# Side-chain replacements in a minibinder against a *Canibacter zhoujuaniae* iron chaperone

The target is an iron chaperone from *Canibacter zhoujuaniae*.

Target sequence: MTVEMSQGESLQEFFSPVLAKIKVSAHRAQALEILQWIHREFPNLKARIAWNQPMFTDHDTYIIGLSFASKHLSVSPEQAGIAYCEESLKKLKLSYTANLFRIPWGAEPPYDLLRSVIEFNIEDKKSVTGFWR

Starting binder sequence: MTEEEIEEAGRQATLSDLRDAQARFDAFVRAAEAGELSDKQIEEEARFHAFGLTIILANLDEDDDPPTVQRSRAAIAILQQMHREAVARRNQ

Backbone model:
């Protein structure tokens, strides 16, 4: 169901097809910046594509994914991830659902929040054997 | 391109992703109906497909409800039922 980044392939090359659908160049650059940040900060996560959307996994379990709309990008860390960071989401005044939160294009990416939810998911899912928790 | 043209192109790209995800949903349902998938596979893959449709739909405006969006909401309901039934069969 997913396509995994090949060894030796750059993140920009691998995600090029999904980034190409972002029509505003500044938005595309911001999306790549966030994806590169995740890859750099969490080098043990595997970059993958599903549904033409970028995502990252650890030991074949889903950790976090991104999707792109005209006015924002969305971050999808599973429902438990949203619940974990809900207080921070309210303080930052970010839009969210039970399944994802949104970052308006052009806003400073909330890297402290992204780090926190990725670290939570890695630890909380370390014994998970399926794709989902 | 104007801002309106950019927004419409983005919307059409999202609808295209949704149609691709629907085709994968159709193939999954056919495989399940053909007996090609174990109950464990159905349980996990139904969640996988439902999640994919859900995150793509979240990129459309709440009131944007063309037929392809309506089909996708119906597909999510079907997938949730398939998941529940597979879980029930595994626990019997």
């Amino acid at each position: 169901m997913t396509v995994e980044m090949s060894q030796g392939e750059s993140l920009q090359e691998f995600f090029s097809p999904v980034l190409a659908k972002i029509k505003v160049s500044a938005h595309r650059a911001q999306a790549l910046e966030i994806l590169q940040w995740i890859h750099r900060e969490f080098p043990n996560l595997k970059a993958r594509i599903a549904w033409n959307q970028p995502m990252f996994t650890d030991h074949d379990t889903y950790i976090i994914g991104l999707s792109f709309a005209s006015k924002h990008l969305s971050v999808s860390p599973e429902q438990a991830g949203i619940a974990y960071c809900e207080e921070s989401l309210k303080k930052l005044k970010l839009s969210y659902t039970a399944n994802l939160f949104r970052i308006p294009w052009g806003a400073e990416p909330p890297y402290d929040l992204l780090r926190s939810v990725i670290e939570f998911n890695i630890e909380d899912k370390k014994s998970v054997t399926g794709f989902w928790r | 391109m104007t801002e309106e043209e950019i927004e419409e192109a983005g919307r059409q790209a999202t609808l295209s992703d949704l149609r691709d995800a629907q085709a994968r949903f159709d193939a999954f349902v056919r495989a399940a109906e053909a007996g090609e998938l174990s109950d464990k596979q159905i349980e996990e893959e139904a969640r996988f497909h439902a999640f994919g449709l859900t995150i793509i739909l979240a990129n459309l405006d709440e009131d944007d409800d063309p037929p392809t969006v309506q089909r996708s909401r119906a597909a999510i309901a079907i997938l949730q039922q398939m998941h529940r039934e597979a879980v029930a069969r595994r626990n019997q």

All structures and binding effects described here are computed predictions that experiments would have to confirm.

## F48L

The starting design is the first baseline. In its second helix, F48 packs against target M1, T2, W51, F131 and W132. With F48L, predicted affinity is much lower. Leucine keeps only W51 and W132, suggesting that it cannot span the surface the ring covers.

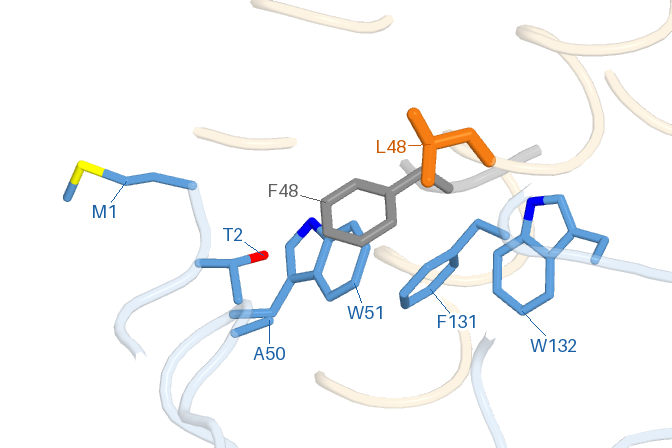
F48L near target M1, W51, F131 and W132, with the old side chain gray, the new one orange and target residues blue. Here and below, any dashes link polar atoms that lie close in one sampled model; the text goes by what most predictions agree on, which may be fewer bonds.

## H49Y

The neighboring binder residue, H49, has no steady target contact. H49Y is predicted to impair binding severely. Tyrosine reaches target W51, but binder F48 loses target F131 and W132, so the new contact may come at the expense of more valuable packing.

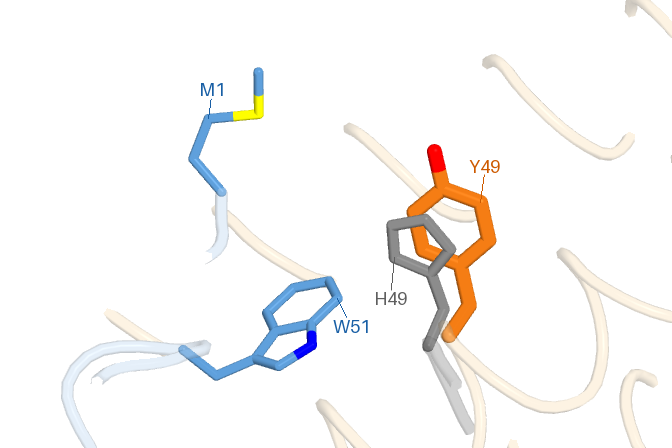
H49Y beside target M1 and W51.

## F48M

This variant puts a flexible methionine in place of the binder ring lying between target M1, W51 and F131. Predicted affinity is lower. M48 retains only target W51 and W132, and the binder shifts position. Hydrophobicity alone seems insufficient here.

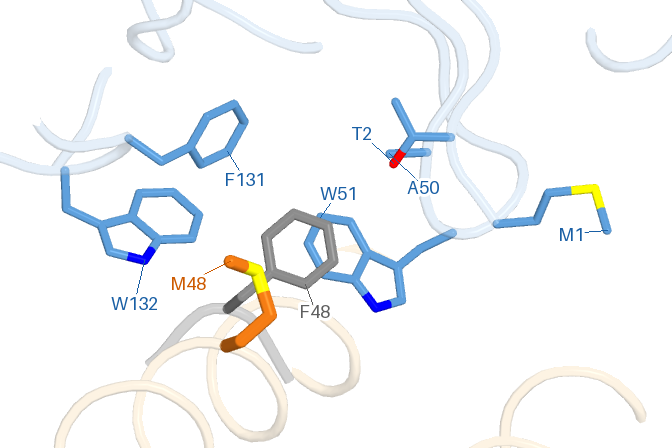
F48M among target M1, T2, W51, F131 and W132.

## D17N

In the binder's first helix, D17 forms a salt bridge with target K21 and a hydrogen bond with target N52. D17N is predicted to improve binding and becomes the baseline. The salt bridge disappears, but asparagine both bonds to and packs against N52, which also gains a hydrogen bond from binder D20. A neutral amide, able to donate and accept, may suit this polar cluster better.

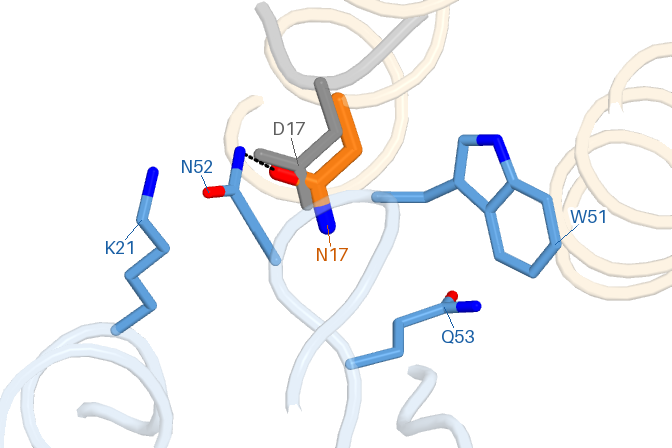
D17N near target K21 and N52.

## F48H and A58V

Binder F48 now also touches target A50, while binder A58 rests on target L100 and hydrogen-bonds through its backbone to target R102. With F48H and A58V together, predicted affinity is much lower. Histidine loses target M1, T2 and A50, and valine loses the R102 bond. Either replacement could be responsible.

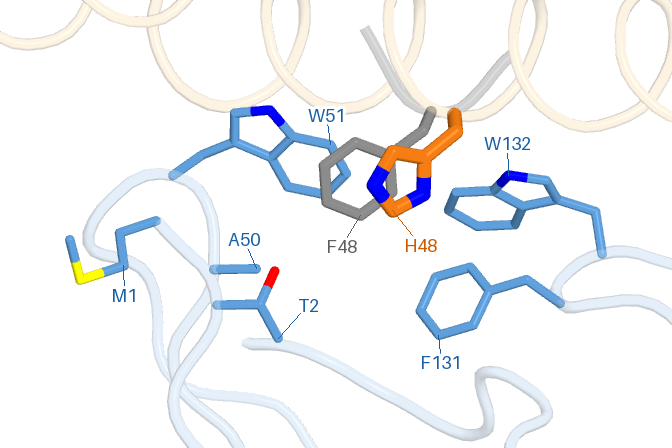
F48H among target M1, A50, W51, F131 and W132.

## E7F

E7, early in the binder's first helix, lies against target S70 and K71 and forms a salt bridge with the lysine. Predicted affinity is higher with E7F, which joins D17N in the baseline. F7 gives up the salt bridge, packs on S70 and bonds to it through the backbone. Binder E44 also gains hydrogen bonds to target F131 and W132, so the benefit may partly reflect better seating overall.

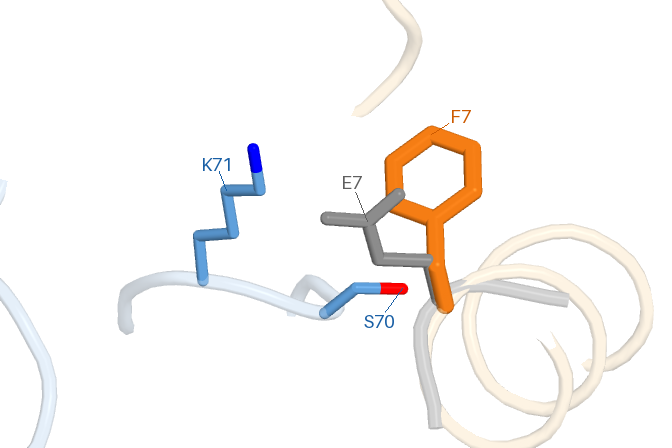
E7F beside target S70 and K71.

## I6H and F48W

Binder I6 packs against target V24, and F48 occupies its aromatic patch. Combining I6H with F48W is predicted to impair binding strongly. Histidine scarcely reaches V24. Tryptophan keeps most of the ring's partners but loses target M1, and binder E44 loses both new hydrogen bonds. The two replacements' effects cannot be separated.

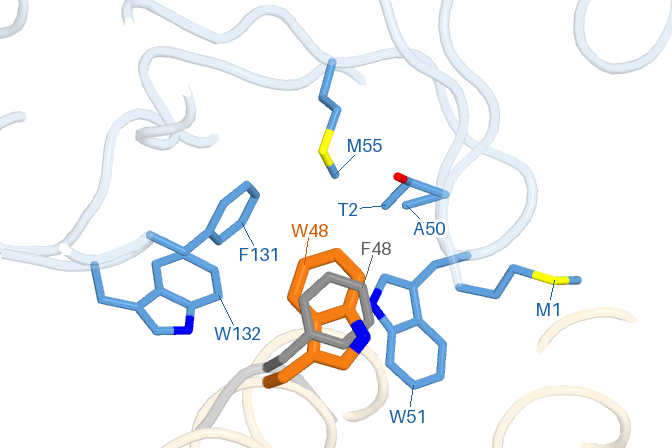
F48W among target M1, T2, A50, W51, F131 and W132.

## F48L and H49L

Leucines replace both the extensively packed binder F48 and H49, which lacks a steady partner. Predicted affinity is far lower. Both leucines touch target W51, but position 48 loses target M1, T2 and A50. Since F48L alone was already costly, the contribution of H49L is unclear.

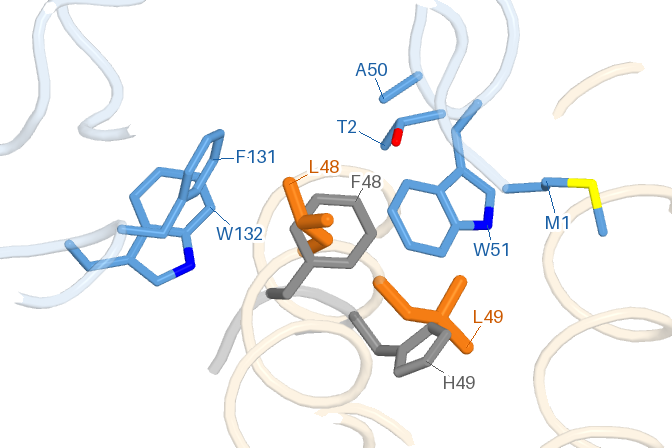
F48L and H49L near target M1, W51, F131 and W132.

## A58V

Here A58V is tested alone, at the binder position touching target L100 and R102. The replacement is predicted to impair binding greatly. Valine keeps L100 but again loses the backbone bond to R102, and binder F7, N17 and D20 each lose a hydrogen bond. Its branched side chain may be too bulky for this close approach.

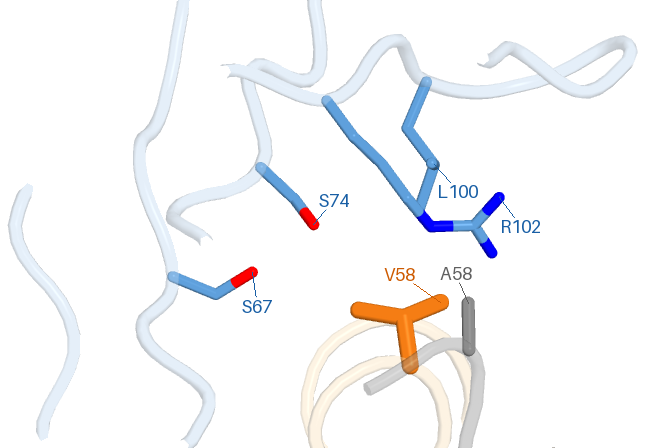
A58V near target L100 and R102.

## N59L

Binder N59 hydrogen-bonds to target S67 and S74 and packs against target A69. For N59L, predicted affinity is much lower. Leucine contacts target S67, F68 and A69, but its side chain cannot form hydrogen bonds, which probably leaves the serine hydroxyls without a partner.

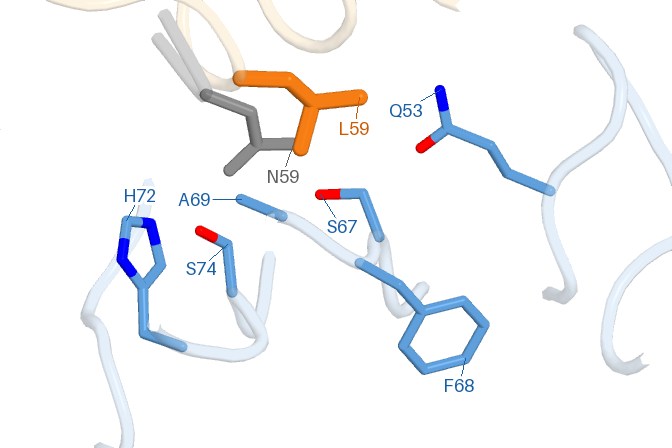
N59L near target S67, F68, A69 and S74.

## G52W

G52, in the binder's second helix, only grazes target W51. G52W is predicted to impair binding. Tryptophan packs against target W51, Q53 and M55, yet binder N17 and D20 lose their hydrogen bonds to target N52. The added bulk may push the first helix from its polar partners.

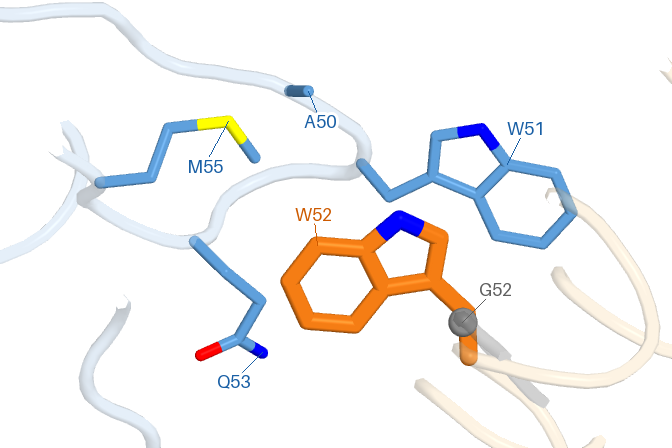
G52W beside target W51, Q53 and M55.

## F7S

Binder F7 meets target S70 through both packing and a backbone hydrogen bond. Predicted affinity is lower with F7S. Serine preserves the bond but not the packing, suggesting that the ring contributes something a small polar group cannot.

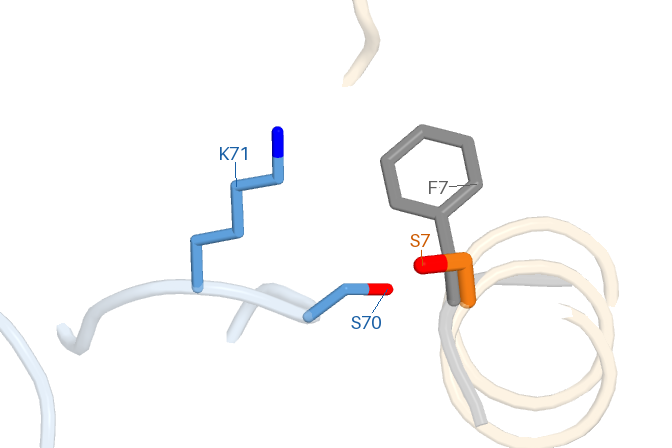
F7S beside target S70 and K71.

## D20S and G52L

Binder D20 hydrogen-bonds to target N52, while binder G52 makes only marginal contact with target W51. Together, D20S and G52L are predicted to impair binding severely. Serine has no steady partner, leucine packs on target W51 and Q53, and binder N17 also loses its bond to N52. A shortened polar side chain and crowding at position 52 could each contribute.

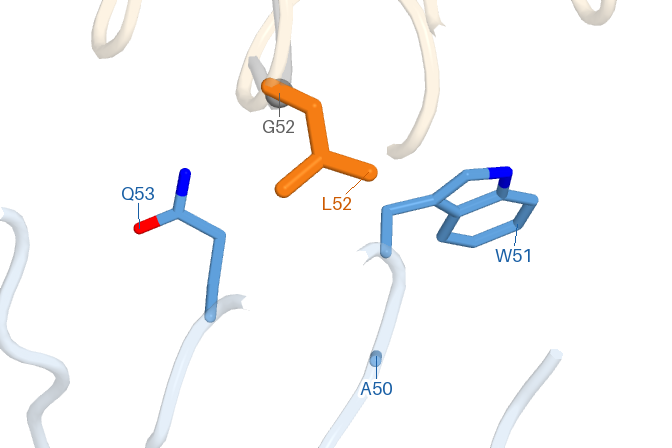
G52L near target A50, W51 and Q53.

## F48V

A small branched residue replaces binder F48, whose partners include target M1, W51, F131 and W132. The variant's predicted affinity is far lower. Valine reaches only the two tryptophans, and binder E44 loses its hydrogen bonds, consistent with an underfilled patch.

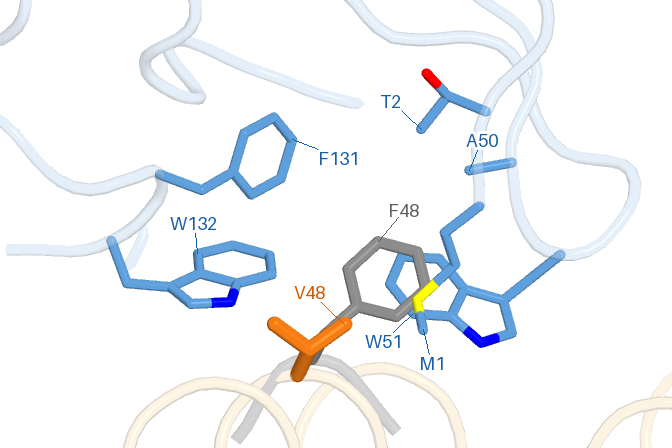
F48V among target M1, W51, F131 and W132.

## A21M and R47H

Binder A21 has no steady target contact. Binder R47 forms a salt bridge with target E78, packs on target W132 and bonds to the backbone of target R133. With A21M and R47H, predicted affinity is higher, and both enter the baseline. Methionine reaches target W51, histidine keeps only W132, and binder N17 gains a bond to the W51 backbone. Binder F7 loses its packing on target S70, so that contact appears dispensable here. Fuller coverage of W51 may explain the gain, but neither replacement is tested alone.

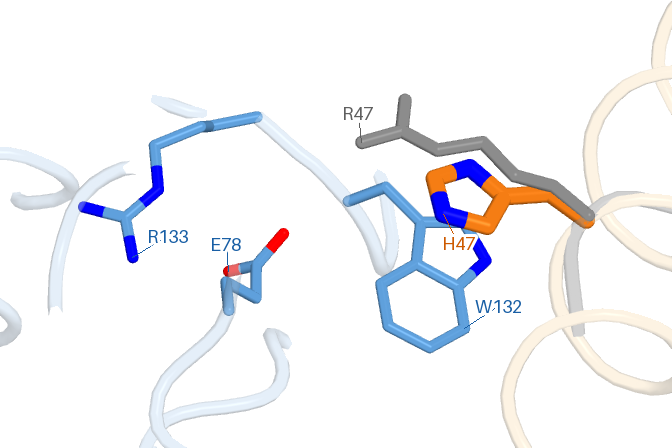
R47H near target E78, W132 and R133.

## G52W on the updated baseline

Binder G52 still makes little contact with target W51, which binder M21 now touches. In this setting G52W is predicted to impair binding. Tryptophan contacts target W51, Q53, M55 and G65, while binder N17 loses its bond to the W51 backbone and its packing on target N52. Bulk here again appears to disturb the first helix.

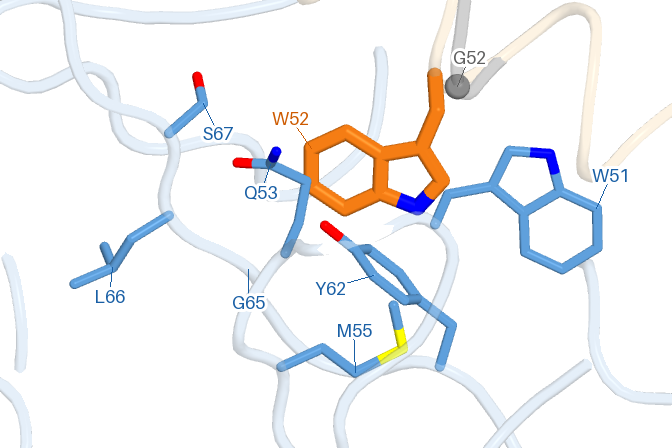
G52W near target W51, Q53, M55 and G65.

## Final design

The best design carries E7F, D17N, A21M and R47H. Its predicted affinity is much higher than that of the starting design, and its interface is modelled with confidence.

Final binder sequence: MTEEEIFEAGRQATLSNLRDMQARFDAFVRAAEAGELSDKQIEEEAHFHAFGLTIILANLDEDDDPPTVQRSRAAIAILQQMHREAVARRNQ

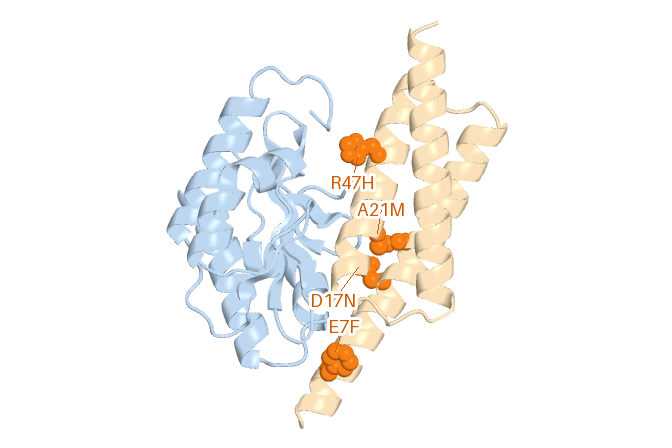
The final complex, with the target pale blue, the binder pale orange and side chains that differ from the start as orange spheres.

## What the predictions favor

The interface centers on target W51, F131 and W132, contacted by binder F48, with binder M21, H47, F51 and I55 adding packing. The predictions favor phenylalanine at position 48: every variant replacing it loses contact with target M1 and has lower predicted affinity, although histidine and tryptophan appear only alongside other replacements.

Around this core, the models favor polar side chains facing polar partners: binder N17 and D20 at target N52, and binder N59 near target S67 and S74. Binder E44 adds hydrogen bonds to target F131 and W132. At binder position 7, phenylalanine is preferred to glutamate or serine. Methionine at 21 and histidine at 47 are supported only as a pair. The salt bridges at positions 7, 17 and 47 all appear expendable.

The predictions argue against enlarging binder G52 or A58, placing tyrosine at 49, or making position 59 hydrophobic. Extra packing on target W51 is not sufficient in itself, and is predicted to impair binding when established contacts are lost in exchange.